# Designing a minibinder against a folate-pathway enzyme

An aspartate sits among arginines and exposed hydrophobic side chains on a helix of the target, 2-amino-4-hydroxy-6-hydroxymethyldihydropteridine pyrophosphokinase from Gammaproteobacteria. A helical binder of 70 residues faces this patch. All structures and binding effects here are computed, not measured.

Target sequence: MSTAITAYVGLGSNLDQPRRQIERAVVRLDLLPGCRVRAVSSLYRNPALQAPGVPPQPDFINAVAAVETRQGPLALLDALLGIEAEHQRRRDGVRWGPRTLDLDLLLYGQMQVEEPRLQVPHPELSQRPFVVHPLLEIAPGVRLPGAGALADAAAAVAADTLERIGAVAGFEHVSVQELA

Starting binder: MDYSGLSEDELNKEFFTLLKEFRREFDNEEGKRIYREAFEAYEEAESPEEMAKVLERLERIYEEAKAEQQ

Modelled complex:
Amino acid sequence: MSTAITAYVGLGSNLDQPRRQIERAVVRLDLLPGCRVRAVSSLYRNPALQAPGVPPQPDFINAVAAVETRQGPLALLDALLGIEAEHQRRRDGVRWGPRTLDLDLLLYGQMQVEEPRLQVPHPELSQRPFVVHPLLEIAPGVRLPGAGALADAAAAVAADTLERIGAVAGFEHVSVQELA
Amino acid sequence: MDYSGLSEDELNKEFFTLLKEFRREFDNEEGKRIYREAFEAYEEAESPEEMAKVLERLERIYEEAKAEQQ
Repeated sequence: MSTAITAYVGLGSNLDQPRRQIERAVVRLDLLPGCRVRAVSSLYRNPALQAPGVPPQPDFINAVAAVETRQGPLALLDALLGIEAEHQRRRDGVRWGPRTLDLDLLLYGQMQVEEPRLQVPHPELSQRPFVVHPLLEIAPGVRLPGAGALADAAAAVAADTLERIGAVAGFEHVSVQELA
Repeated sequence: MDYSGLSEDELNKEFFTLLKEFRREFDNEEGKRIYREAFEAYEEAESPEEMAKVLERLERIYEEAKAEQQ
């Protein structure tokens, strides 16, 4: 019997109906072979990161998904890249347009992965409020391998630029329990 | 249900809500296949009218499958 691992995937979009891009991406994650989405955070709006020489960009919409997976971390990375490519190609009518979706592998169970193509935990995870707060929403007790509870690190990460803007359609957490 | 006349945003909300219900109720390989096919057809729809037809088809499949469980 293959063992399933919980991976956490960050989702971000600032083009071509960002909420819709995230909703579609969550379904594609859920459909991956040997994978099942178990939880999805609320959608958060946040300003794009400003960097020298980078033009201003629209606000991002961000979320985090908990994905139960039987795929290894590099195979899962390849699947995430495939979803990104599908979103870029399918929705803008041209094969190579601006990026419409970013997917990041944040955590893969308690593994530490250091490969040229993949670092897990994601190296900027604990410093980005648009990752930390959605992740803590769905996994408040989550631990970083070798570093302790994420919630303890999160106390220093400001969330004043984040706006919680609603649920991911079709994946409202606690929706069944809320009807009880 | 009649989905004609709904906006794209309204259709998206109804479709993904029904997908969630379908996926939860029929969590097996055949259910996953149907769910995938409905999602892919919805993604390929080129008008609200086509989107509504996909949604109606998934709703019929869902209701028939529920009836068989009873």

Each variant applies swaps to the incumbent, the best binder so far. Swaps carry forward only when their variant becomes the incumbent.

## Variant 1

Binder R23 forms a salt bridge with target D30, while binder K32 and R36 rest on target L31. Which direction does predicted binding move with R23H, K32E and R36M?

Prediction: Sharply downward. No reliable pose emerges. Histidine is shorter than arginine and mostly neutral, so it probably cannot keep the bridge.

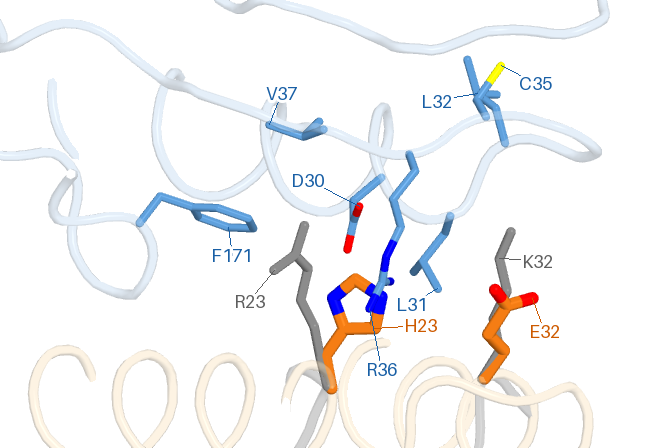
R23H and K32E overlaid on the earlier pose near target D30, L31 and R36, with old side chains gray, new ones orange and target residues blue. Here and below, any dashes link polar atoms that lie close in one sampled model; the text goes by what most predictions agree on, which may be fewer bonds.

## Variant 2

Binder E44 pairs with target R90, and binder K53 has no lasting target contact. What do E44A and K53E do to predicted affinity?

Prediction: They raise it, making this the incumbent. Neither new residue holds a target contact. The R90 bridge appears dispensable, but the contacts leave the gain unexplained.

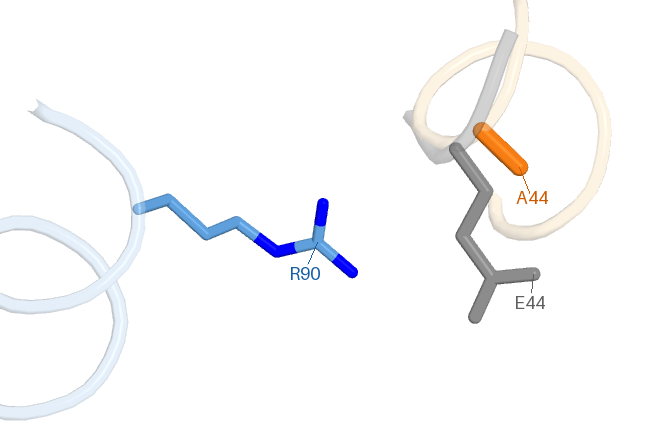
E44A beside target R90.

## Variant 3

Binder L19 touches target V27, while binder R23 and Y35 both bond to target D30. Is modelled binding better after L19E, R23T and Y35L, or not?

Prediction: Not. It's worse. The binder shifts, both bonds vanish, and its new E19 sits near target D30, where like charges probably repel.

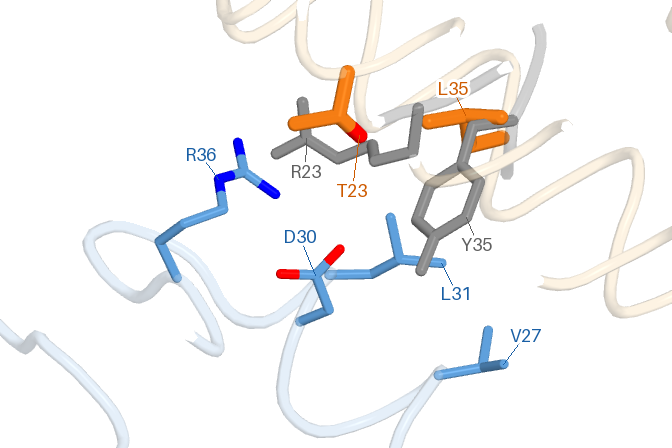
Y35L and R23T with target V27, D30, L31 and R36.

## Variant 4

Binder R23 bridges to target D30, and D27, in a binder loop, to target R36. Is the R23K, D27S variant expected to bind worse than the incumbent?

Prediction: Yes, much worse. Lysine keeps its bridge, but serine loses contact, and binder E43 releases target R20. Preserving the positive charge alone seems insufficient.

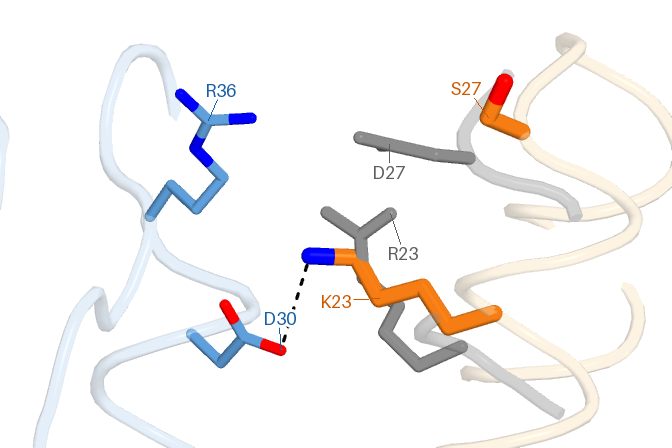
R23K and D27S facing target D30 and R36.

## Variant 5

On the binder's second helix, Y42 grazes target R20, and E43 pairs with target R20, R24 and R28. Which way does computed binding move with Y42P and E43M?

Prediction: Downward. In a shifted pose, methionine lies against target R24, V27 and R28 but cannot form salt bridges. Proline may also distort the helix.

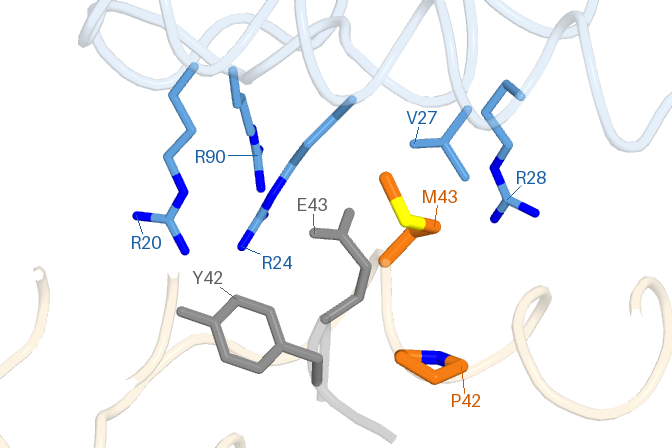
E43M and Y42P near target R20, R24, V27 and R28.

## Variant 6

Binder F39 covers target V27 and R28, a turn away from binder E43 and its arginine partners. What do F39Y and E43F do to predicted affinity?

Prediction: They lower it greatly. The binder's placement becomes uncertain, plausibly because the clustered target arginines lose their countercharge.

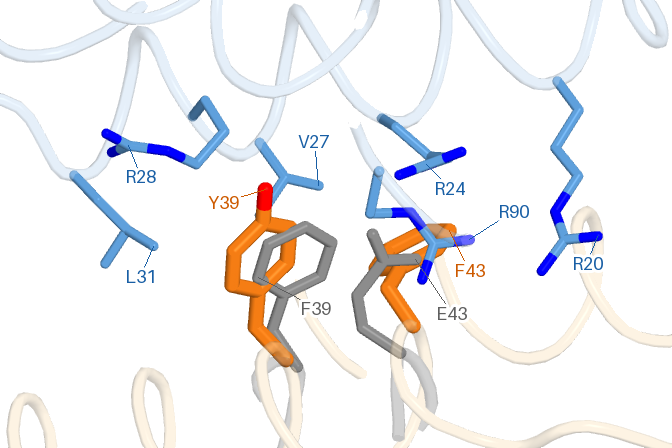
F39Y and E43F with target R20, R24, V27 and R28.

## Variant 7

Binder R24 brushes target R36, while the binder's own R36 leans on target L31. Is expected binding better after R24Y and R36W, or not?

Prediction: Not. It's far worse. Tryptophan reaches target R28 and L31, but binder L19, R23 and F39 each lose packing, suggesting that the bulky ring crowds the interface.

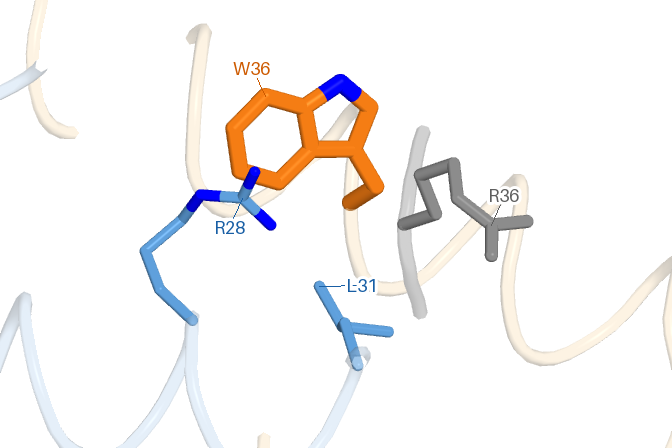
R36W beside target R28 and L31.

## Variant 8

On the binder's first helix, F16 meets target E23 and V27, and R23 pairs with target D30. Is the F16Y, R23V variant predicted to bind worse than the incumbent?

Prediction: Yes, by a wide margin. Tyrosine contacts target V27 and A169, while valine scarcely reaches target D30. The missing salt bridge is a likely contributor.

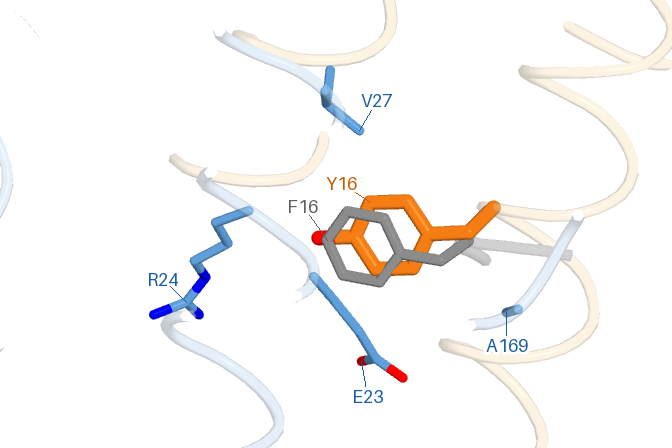
F16Y among target E23, R24, V27 and A169.

## Variant 9

Binder E8 bridges to target R20, binder F16 sits on target E23 and V27, and binder R23 holds target D30. Where does modelled binding go with E8D, F16P and R23K?

Prediction: Steeply downward. No dependable arrangement appears. Proline removes an aromatic contact and may break the first helix, while both charged side chains lose reach.

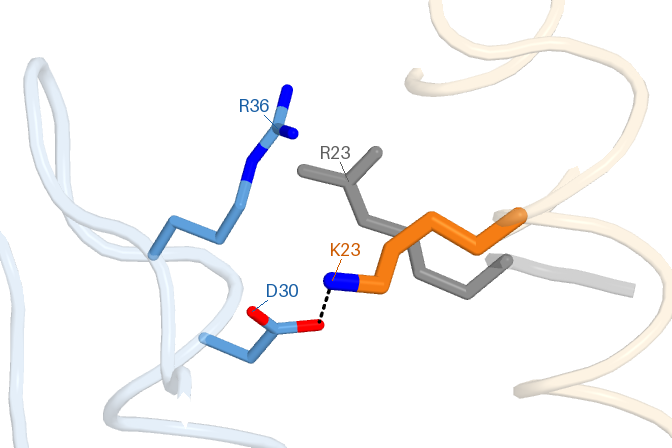
R23K near target D30 and R36.

## Variant 10

Binder K20 lies along target loop residues G170 and F171, and binder R36 touches target L31. What do K20L and R36V do to computed affinity?

Prediction: They lower it. Leucine meets target A169 and F171, and valine retains target L31. Binder K32 loses its contact with that residue, so poorer coverage there may matter.

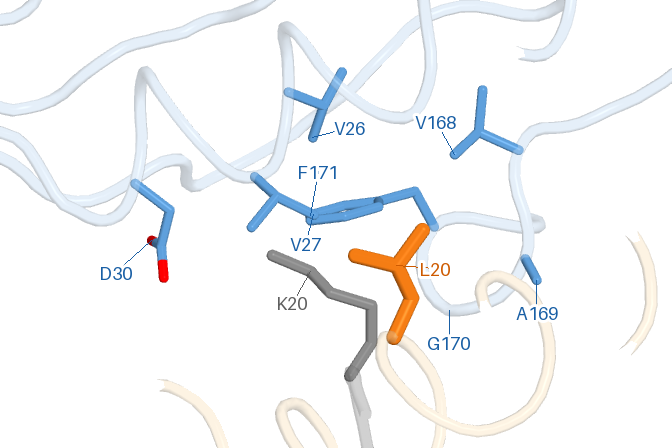
K20L beside target A169, G170 and F171.

## Variant 11

Binder L19 touches target V27, binder K32 touches target L31, and binder L55 has no stable target partner. Is predicted binding better after L19I, K32F and L55A, or not?

Prediction: Better, yes, and this becomes the incumbent. Of the new residues, only phenylalanine steadily contacts the target. Its ring may suit the hydrophobic target L31 better than lysine does, though its contribution is not isolated.

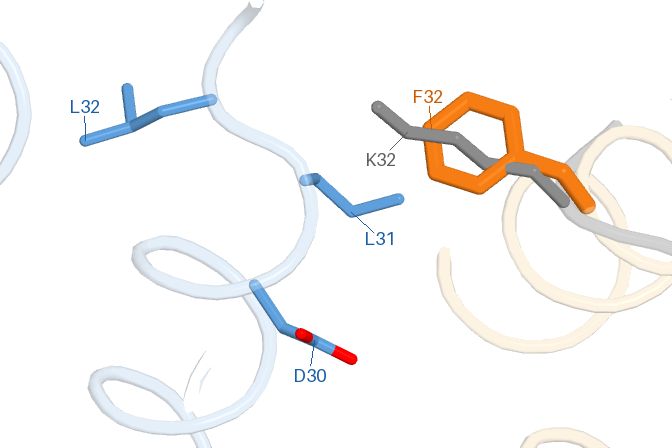
K32F with target D30, L31 and L32.

## Variant 12

Binder R23 pairs with target D30, binder Y42 skims target R20, and binder E43 engages the target's arginine cluster. Is the R23M, Y42D, E43S variant expected to bind worse than the incumbent?

Prediction: Yes, far worse. The complex has no convincing geometry, probably because neutral residues replace two charged anchors. The added aspartate does not appear to compensate.

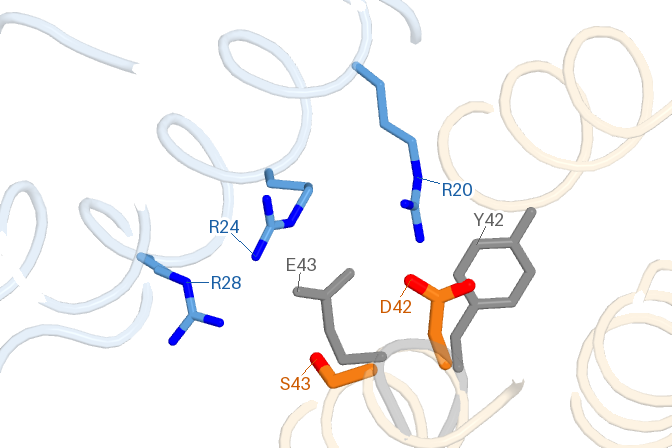
E43S and Y42D overlaid on the earlier pose near target R20, R24 and R28.

## Variant 13

Binder R24 now hydrogen-bonds to the backbone of target G170. Binder D27 pairs with target R36, and binder R36 meets target L31. Which direction does computed binding move with R24L, D27M and R36Y?

Prediction: Far downward. The pose is unresolved. Leucine and methionine cannot reproduce those polar bonds, which may explain the drop.

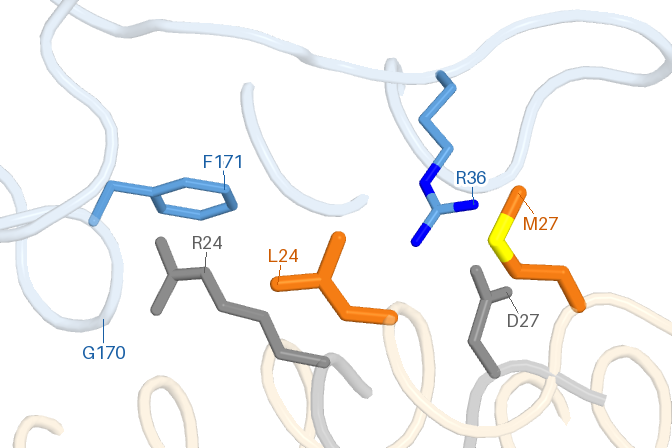
R24L and D27M with target R36, G170 and F171.

## Variant 14

Binder Y35 hydrogen-bonds to target D30, binder E43 bridges the arginine cluster, and binder M51 just reaches target R20. What do Y35F, E43F and M51D do to modelled affinity?

Prediction: They lower it severely. No trustworthy pose results, perhaps because the phenylalanines erase polar bonds at both ends of the target helix.

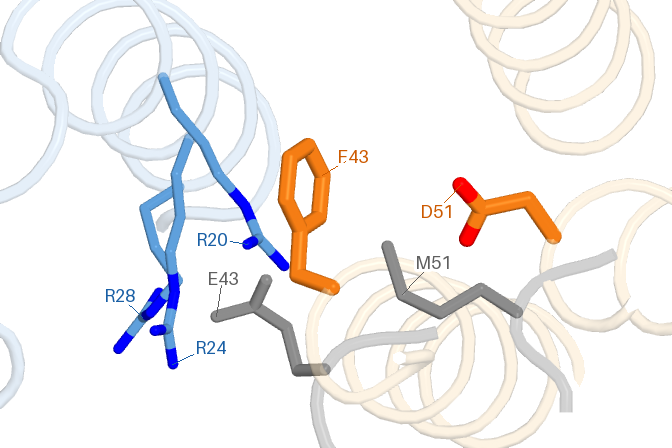
E43F and M51D near target R20, R24 and R28.

## Variant 15

Binder K20 now bridges to target D30 and touches target G170 and F171. A65, on the binder's third helix, lacks a regular target contact. Is predicted binding better after K20Q and A65F, or not?

Prediction: Better, yes, giving a new incumbent. Glutamine keeps the loop contacts without the bridge, phenylalanine stays unengaged, and binder N12 gains contact with target R20. That contact may help, but the cause is unclear.

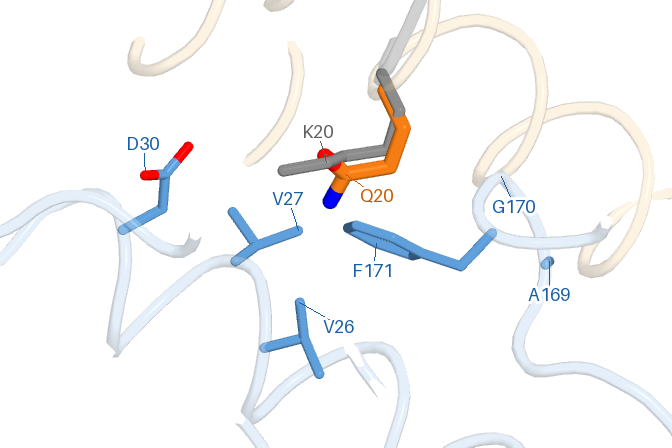
K20Q beside target D30, G170 and F171.

## Variant 16

Binder Y35 spans target V27, D30 and L31, hydrogen-bonding to the aspartate, while binder Y42 grazes target R20. Is the Y35F, Y42L variant expected to bind worse than the incumbent?

Prediction: Yes, much worse. Phenylalanine keeps only target L31, and leucine has no lasting contact. Binder E43 gains a bridge to target R90, but binder N12, F16 and R24 lose contacts. The tyrosine hydroxyl plausibly helps position the whole interface.

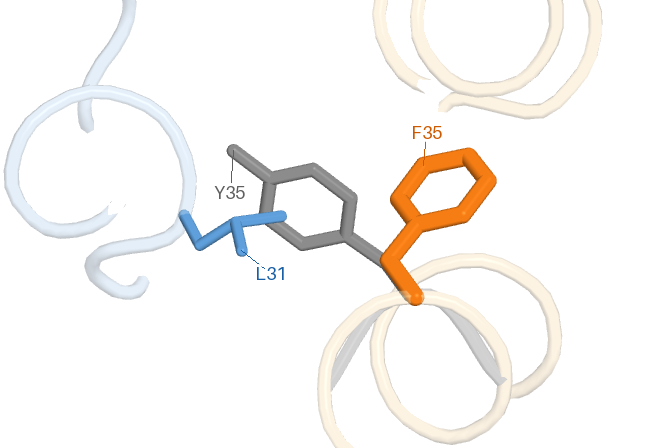
Y35F near target L31, with the old binder overlaid on the new pose.

## What does this target want from a binder?

The best design is variant 15, carrying L19I, K20Q, K32F, E44A, K53E, L55A and A65F. It is predicted to bind far better than the start, with a confidently modelled interface.

Final binder: MDYSGLSEDELNKEFFTLIQEFRREFDNEEGFRIYREAFEAYEAAESPEEMAEVAERLERIYEEFKAEQQ

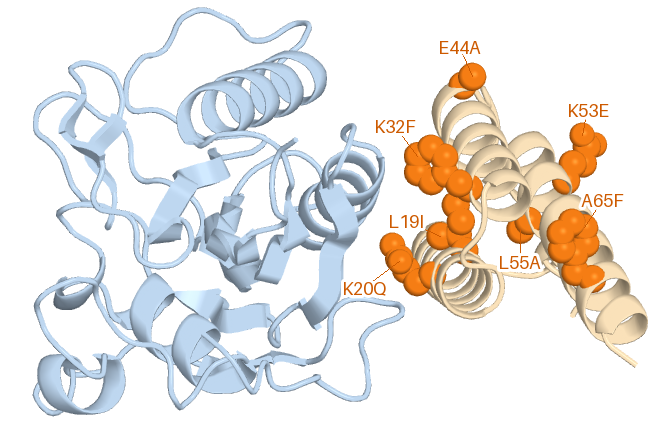
The final complex, with the target pale blue, the binder pale orange and side chains that differ from the start as orange spheres.

Because every variant combines swaps, individual roles remain inferences. The predictions favor matched polar groups: binder R23 and the hydroxyl of binder Y35 on target D30, acidic binder D27 opposite target R36, and acidic binder E43 among target R20, R24 and R28.

They also favor aromatic rings at binder F16, F32, Y35 and F39, together covering target V27 and L31. Neutral, polar binder Q20 suits the target loop at G170 and F171, where binder R24 adds a backbone hydrogen bond. Binder position 44 needs no charge.

The predictions argue against stripping the polar anchors, placing an acid beside target D30, or putting proline in the interface helices. Binder R36 is also worth keeping, since every variant that replaces it fares worse.